The target is PurS, a subunit of bacterial phosphoribosylformylglycinamidine synthase, an enzyme of purine biosynthesis.

Its sequence: MKAYVYVSLKKSVLDPQGKTIHGALNKMGYKGLADVRQGKYFEIQLDGLNHDQAKAEVERAAKEVLTNPVIEEYRYSIEE

The site includes a loop running from Thr67 to Ile71, the helical residues Arg60 and Lys63 to Leu66, a stretch from Lys10 to Pro16, and Lys40 on a strand.

The binder is an antibody Fv, which starts as: VH: QITLKESGPTLVKPTQTLTLTCTFSGFGIVLDNFLDSWIRQPPGKALEWLASILLSGQERYNPSLKSRLTVTKDTSKNQVVLTMTNMDPVDTATYYCARQVPSGIEYWGQGTLVTVSS VL: DIQMTQSPSSLSTSVGDRVTITCRASQDIDTYLAWYQQKPGKAPKLLIYDASRLQSGVASRFSGSGSGTDFTFTISSLQPEDVATYFCQQGDGLPATFGQGTKLEIK

Predicted starting complex, target first:
Amino acid sequence: MKAYVYVSLKKSVLDPQGKTIHGALNKMGYKGLADVRQGKYFEIQLDGLNHDQAKAEVERAAKEVLTNPVIEEYRYSIEE
Amino acid sequence: QITLKESGPTLVKPTQTLTLTCTFSGFGIVLDNFLDSWIRQPPGKALEWLASILLSGQERYNPSLKSRLTVTKDTSKNQVVLTMTNMDPVDTATYYCARQVPSGIEYWGQGTLVTVSS
Amino acid sequence: DIQMTQSPSSLSTSVGDRVTITCRASQDIDTYLAWYQQKPGKAPKLLIYDASRLQSGVASRFSGSGSGTDFTFTISSLQPEDVATYFCQQGDGLPATFGQGTKLEIK
């Protein structure tokens, strides 16, 4: 059983790397790209947990360690 | 553990510019999702957030003080610097630097009392 | 900005008594609330995070509860070393905002 935790900056937080990438793509002639924002994800191998236990542990790890809620937000998925 | 220490003048005259430096030292397991902040506390009063700087270099300021504040960082020296212009006696406070991690503001400097008087 | 309203502003009680302090946020902050202890001349110390989670090394007589806008901090049995100012802080966004503090004293 494997989990993915996707972490990105909150919309209200400027993403300078994303802005730089967006500008470069526009300058290179890519069209229709309204914005670019960069994120990260964590791949977590799970062992010895049922689905409800896995959900609880992944949410706890994401909330307490992997995501700083002042500047970031997360979503996760669990792959069976 | 990571330690933080504020340095700078402890006495300034009204209208002068205050420059404070926070130096980070020590070792700890810290993800790159923290922010470093300057927070002040006037004698006997509540804490007031002044400014924060992210690892990316992005700056955030208390809107009521924004025109007077600049925060910068020098990663090569493990330092974060606060500049506050046009100091006034009401700005007399203990100034803290702090590191905020997902659980909260876990790491604080010892604080430095800055007195503004003529 | 998210305003934090804390009550009471001061409290005087006896060793062994139960202490309750409340914070109210001006908007829904989920469980992103922390509680701090500050002794005179010292930097604040994080006690409770995520509204109810006890920080490592903090005594079990301290606890927190709440979500959304209303939060409670409790000392189940006051000890002499607990004389301090206690305050909340919202961790849902910038600017960081703090409760005005509760000065706790022993009769």
């Amino acid at each position: 059983m494997k989990a993915y935790v996707y972490v990105s900056l909150k919309k209200s937080v400027l993403d300078p790397q994303g802005k730089t990438i967006h500008g470069a793509l526009n300058k290179m002639g890519y069209k229709g790209l309204a914005d670019v924002r960069q994120g990260k994800y964590f791949e977590i191998q799970l062992d010895g947990l049922n689905h409800d236990q896995a959900k609880a542990e992944v949410e706890r790890a994401a909330k307490e360690v992997l995501t700083n809620p002042v500047i970031e937000e997360y979503r996760y998925s669990i792959e069976e | 553990q990571i330690t933080l220490k504020e340095s700078g003048p402890t006495l300034v005259k009204p209208t002068q510019t205050l420059t404070l430096t926070c130096t980070f030292s020590g070792f700890g397991i810290v993800l790159d999702n923290f922010l470093d902040s300057w927070i002040r506390q006037p004698p006997g009063k509540a804490l007031e957030w002044l400014a924060s700087i992210l690892l990316s270099g992005q700056e955030r300021y208390n809107p009521s003080l924004k025109s007077r504040l600049t925060v910068t960082k020098d990663t090569s020296k493990n330092q974060v610097v606060l500049t506050m212009t046009n100091m006034d006696p009401v700005d007399t406070a203990t100034y803290y630097c702090a590191r905020q991690v997902p659980s909260g503001i876990e790491y604080w400097g010892q604080g430095t009392l800055v007195t503004v008087s003529s | 900005d998210i305003q934090m309203t804390q009550s009471p502003s001061s409290l005087s009680t006896s060793v062994g008594d139960r202490v309750t302090i409340t914070c109210r946020a001006s908007q829904d902050i989920d469980t992103y609330l922390a509680w701090y202890q500050q002794k005179p001349g010292k930097a604040p110390k994080l006690l409770i995070y995520d509204a109810s989670r006890l920080q490592s090394g903090v005594a079990s007589r301290f606890s927190g509860s709440g979500s959304g806008t209303d939060f409670t901090f409790t000392i189940s049995s006051l000890q002499p070393e607990d004389v301090a100012t206690y305050f909340c802080q919202q961790g849902d966004g910038l600017p960081a905002t703090f409760g005005q503090g509760t000065k706790l004293e022993i009769k």

Binder residues are marked HC (heavy chain) or LC (light chain) and numbered sequentially along each chain; unmarked residues are the target's. Every structure and every verdict on binding comes from computation, with nothing measured. Each design is compared with the parent sequence, the best one so far.

HC Pro102, in CDR-H3, rests against the target's Val65, Thr67 and Asn68. Were the binder to carry HC p.Pro102Tyr, how would it fare? Likely far worse than the parent sequence. The prediction finds no reliable placement for this design, so there are no new contacts to read. A large aromatic ring may not fit where the compact proline sits.

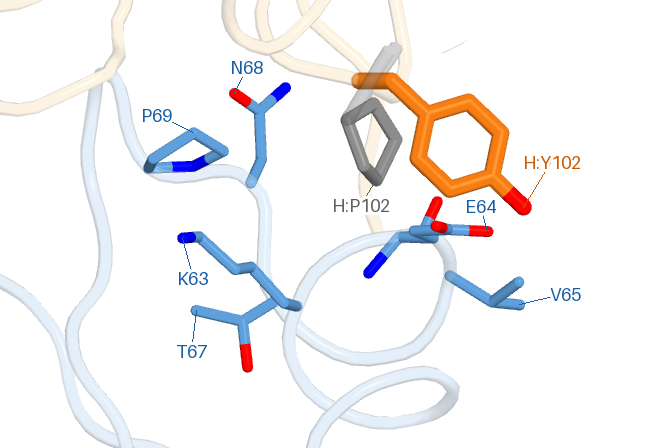
HC p.Pro102Tyr is overlaid on the parent pose, with the old side chain gray, the new one orange, and target residues including Val65, Thr67 and Asn68 blue. Each close-up shows one of several predicted models, with close polar atoms joined by dashes; only those that persist from model to model count as bonds in the text.

HC Gln58, in CDR-H2, touches Leu14 and hydrogen-bonds to its backbone. Is HC p.Gln58Tyr a gain, a loss or a wash? A large predicted loss. The complex is too uncertain to inspect, but a rigid ring plausibly cannot reach that backbone as the flexible amide does.

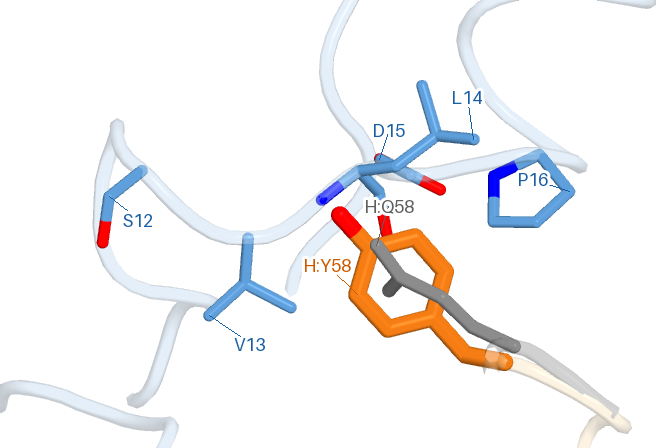
HC p.Gln58Tyr is overlaid on the parent pose beside Val13, Leu14 and Pro16.

Would HC p.Pro102Ala, which offers Val65, Thr67 and Asn68 a small side chain in place of proline, disrupt binding? Yes, severely, in the prediction, and no dependable arrangement emerges. Since small and large replacements both suffer, bulk alone cannot be the explanation. Proline probably supplies a close fit and a backbone restraint that shapes CDR-H3.

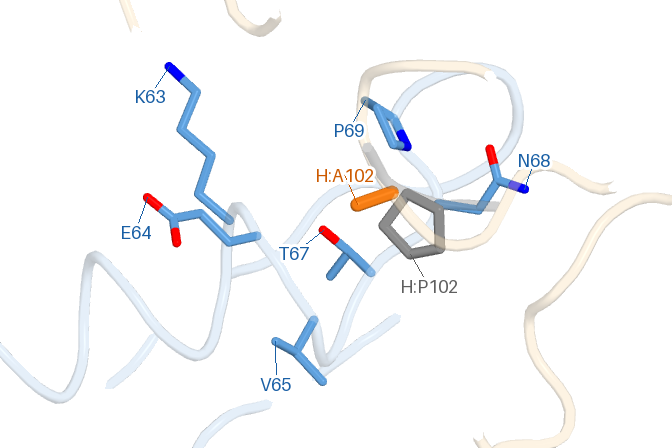
HC p.Pro102Ala is shown with Val65, Thr67 and Asn68.

HC Leu35, in CDR-H1, leans on Val70. Does the HC p.Leu35Lys design hold the target as well as before? No, it is predicted to hold far less well. Its position on the target is unresolved, though burying a charge against valine would presumably be costly.

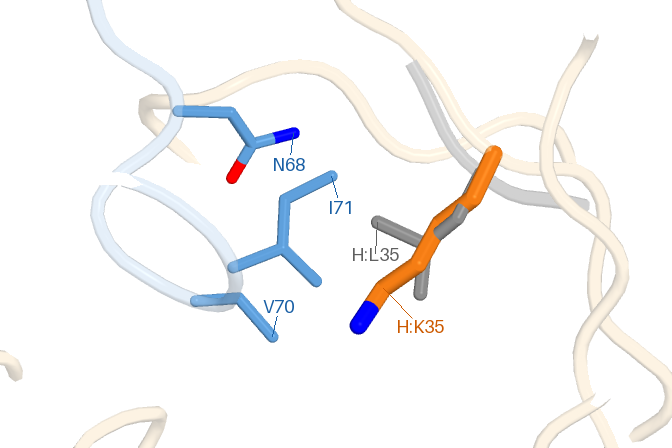
HC p.Leu35Lys is overlaid on the parent pose near Asn68, Val70 and Ile71.

HC Arg60, in CDR-H2, hydrogen-bonds to the Ser12 backbone and lies against Val13. What verdict describes the predicted consequence of HC p.Arg60Phe? Improvement, and a large one. The ring gives up the hydrogen bond but touches both Val13 and Ile71. HC Leu35 and LC Leu94 now reach Ile71 too, and HC Pro102 meets Glu64, while HC Gln58 loses its packing against Leu14. Phenylalanine seems to complete a hydrophobic cluster that suits a charged group poorly. This edit enters the parent sequence.

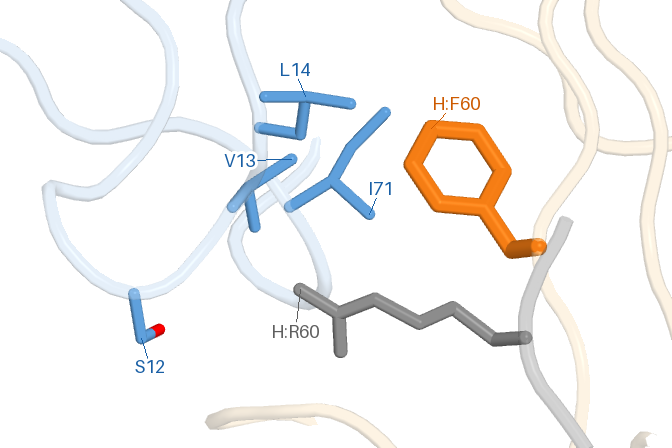
HC p.Arg60Phe is shown with Ser12, Val13 and Ile71.

HC Ser103, in CDR-H3, only grazes Glu64. How would a binder carrying HC p.Ser103Arg fare? Likely better than the parent sequence. Arginine forms a salt bridge with Glu64, and LC Asp50 regains packing against Lys63. The longer, positive side chain probably helps by reaching a carboxylate that serine hardly engages. This edit is carried forward.

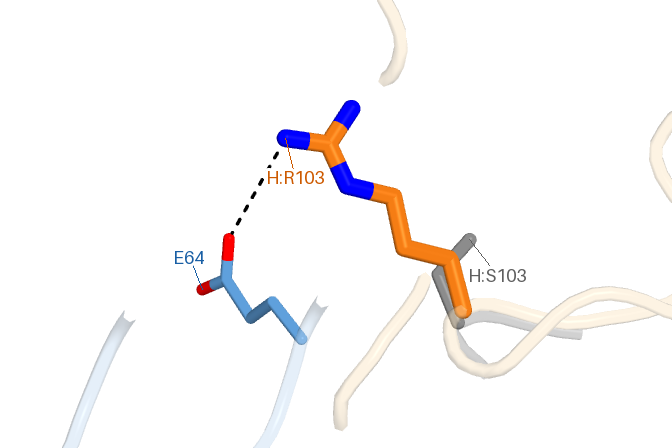
HC p.Ser103Arg is shown with Glu64.

LC Tyr32, in CDR-L1, lies against Lys63 and Pro69. Gain, loss or wash for LC p.Tyr32Arg? A predicted wash, so tyrosine stays. Arginine keeps the Pro69 contact and drops the one with Lys63, suggesting that its aliphatic stem is an adequate substitute for the ring.

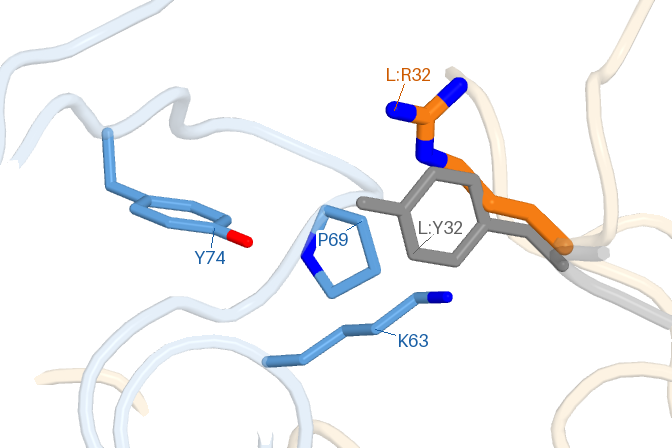
LC p.Tyr32Arg is shown with Lys63, Pro69 and Tyr74.

LC Ala96, in CDR-L3, makes no consistent contact with the target. Would LC p.Ala96Leu disrupt binding? No, it is predicted to enhance it. Leucine reaches Val70, and HC Gln100 now touches that valine as well. The larger nonpolar side chain probably fills space that alanine leaves empty. The parent sequence takes on this edit.

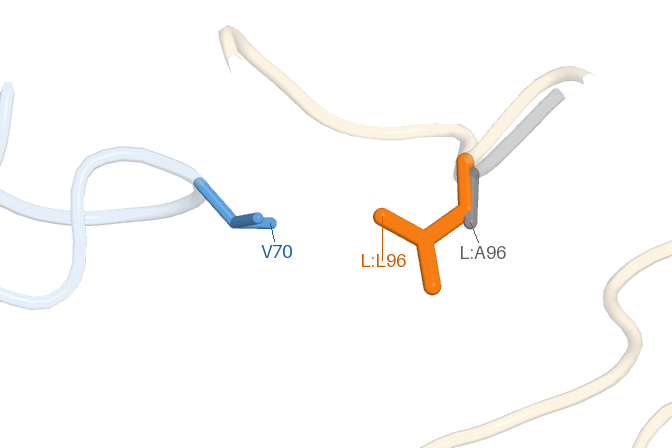
LC p.Ala96Leu is shown with Val70.

LC Asp92, in CDR-L3, engages Lys10 through a salt bridge and a hydrogen bond from its own backbone. Does the LC p.Asp92Trp design hold on as well as before? Yes, about as well by prediction, and the parent sequence stands. The backbone bond survives, but the salt bridge goes, as does a backbone hydrogen bond between LC Gly91 and Val70. The charge pair may add little, perhaps because water competes for it.

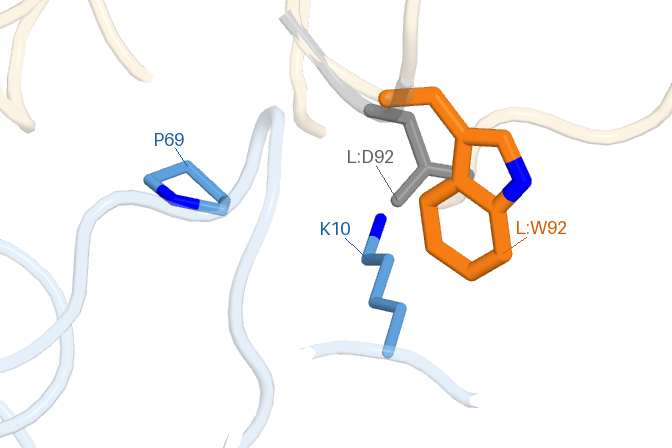
LC p.Asp92Trp is shown with Lys10 and Pro69.

LC p.Tyr32Leu swaps the ring beside Lys63 and Pro69 for a branched aliphatic group. What is the expected effect on binding? None, and the edit is set aside. Leucine touches only Pro69, so aromatic character appears unnecessary here.

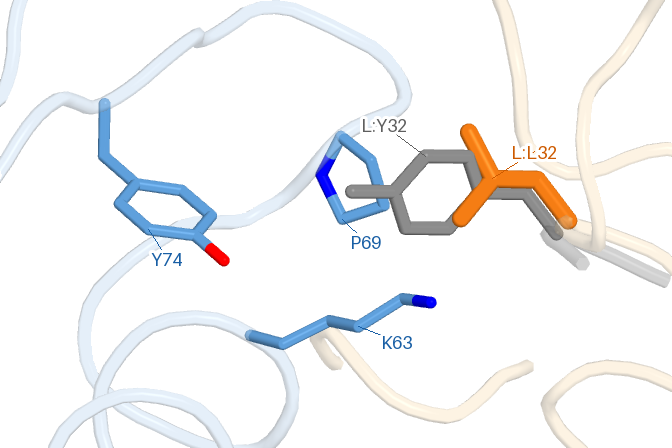
LC p.Tyr32Leu is shown with Lys63, Pro69 and Tyr74.

LC Arg53, in CDR-L2, forms a salt bridge with Glu64 while pressing against the target's like-charged Arg60. Were the binder to carry LC p.Arg53Trp, how would it compare? Likely on par with the parent sequence, which is retained. Tryptophan still rests on the target's Arg60. Losing an attraction and a repulsion together may roughly cancel out.

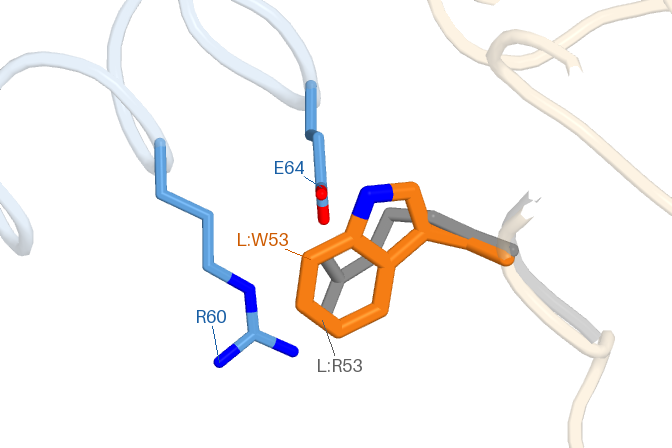
LC p.Arg53Trp is shown with the target's Arg60 and Glu64.

LC Asp30, in CDR-L1, just brushes Lys63. Is LC p.Asp30Tyr a gain, a loss or a wash? The prediction is a wash, and aspartate stays. Tyrosine finds no lasting contact, probably because this position lies at the rim of the interface.

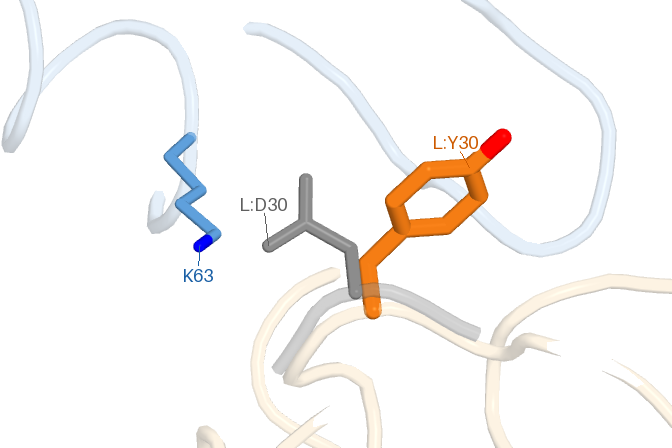
LC p.Asp30Tyr is shown with Lys63.

Would LC p.Asp92Ile, which removes the carboxylate paired with Lys10, disrupt binding? No, modelled binding looks undisturbed, and the parent sequence is unchanged. Like tryptophan, isoleucine keeps the backbone bond to Lys10, while the salt bridge and the bond between LC Gly91 and Val70 disappear. Such different replacements behaving alike suggests that the side chain matters little.

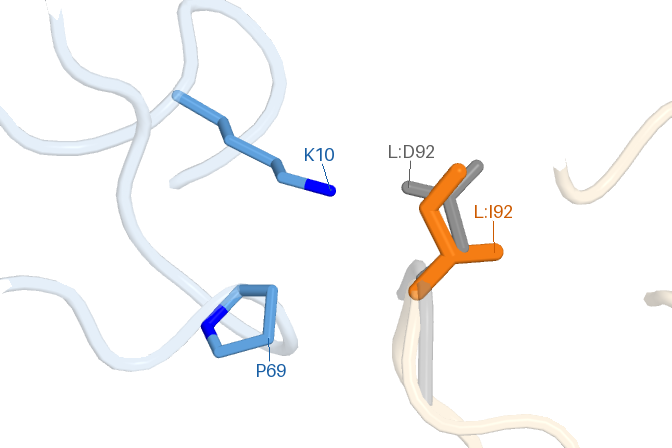
LC p.Asp92Ile is shown with Lys10 and Pro69.

HC Gln100, in CDR-H3, hydrogen-bonds to Asn68 and touches Val70. With HC p.Gln100Leu, does the binder keep its hold? Yes, it is expected to hold about as well, and glutamine is kept. Leucine still touches Val70 and bonds to Asn68 through its own backbone, which may be why the amide is dispensable.

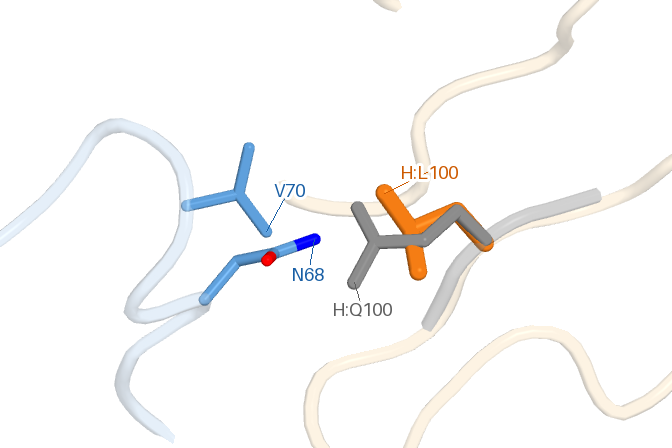
HC p.Gln100Leu is shown with Asn68 and Val70.

LC p.Tyr32Val puts a short side chain where tyrosine meets Lys63 and Pro69. What is the predicted consequence? None, so the edit is not adopted. Valine contacts only Pro69, and LC Asp50 no longer sits close to the like-charged Glu64. Every residue tried here reaches Pro69, which may be all this position needs to do.

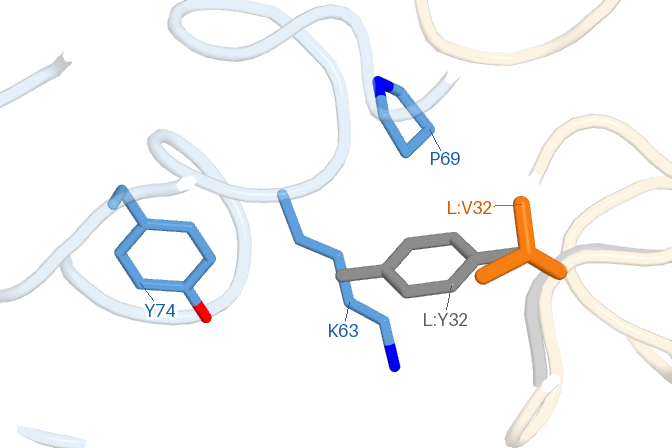
LC p.Tyr32Val is shown with Lys63, Pro69 and Tyr74.

The best design overall combines HC p.Arg60Phe, HC p.Ser103Arg and LC p.Ala96Leu. It ranks far above the start in predicted binding, and its interface is modelled with confidence.

Its sequence: VH: QITLKESGPTLVKPTQTLTLTCTFSGFGIVLDNFLDSWIRQPPGKALEWLASILLSGQEFYNPSLKSRLTVTKDTSKNQVVLTMTNMDPVDTATYYCARQVPRGIEYWGQGTLVTVSS VL: DIQMTQSPSSLSTSVGDRVTITCRASQDIDTYLAWYQQKPGKAPKLLIYDASRLQSGVASRFSGSGSGTDFTFTISSLQPEDVATYFCQQGDGLPLTFGQGTKLEIK

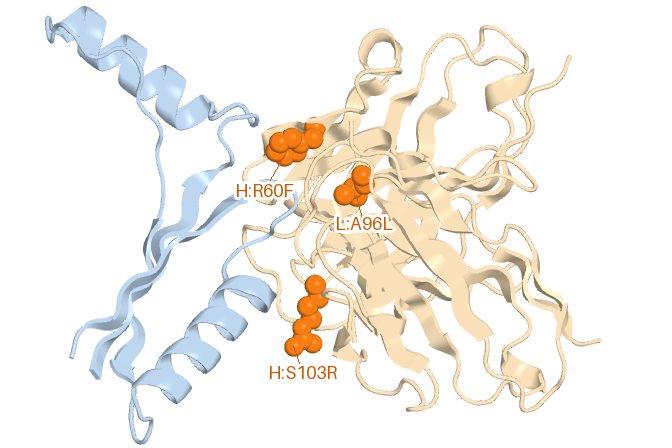
The whole complex shows the target in pale blue and the binder in pale orange, with HC Phe60, HC Arg103 and LC Leu96 as orange spheres.

So what does PurS want from a binder? The predictions favor nonpolar cover for Val13, Val70 and Ile71, supplied by an aromatic ring at HC 60 and leucines at HC 35 and LC 96. They also favor proline at HC 102, glutamine at HC 58 to meet the Leu14 backbone, and a long, positive side chain at HC 103 facing Glu64. HC Asp32 pairs with Lys40, HC Asn33 bonds to the backbone of Val65 and Leu66, and HC Leu54 and LC Leu94 add to the nonpolar cover, though no edit tests their importance.

LC positions 30, 32, 53 and 92 and HC 100 tolerate the replacements tried, without predicted benefit. What the predictions advise against is a positive charge beside the hydrophobic patch at HC 35 or HC 60, tyrosine in place of HC Gln58, and trading HC Pro102 for either a smaller or a larger residue.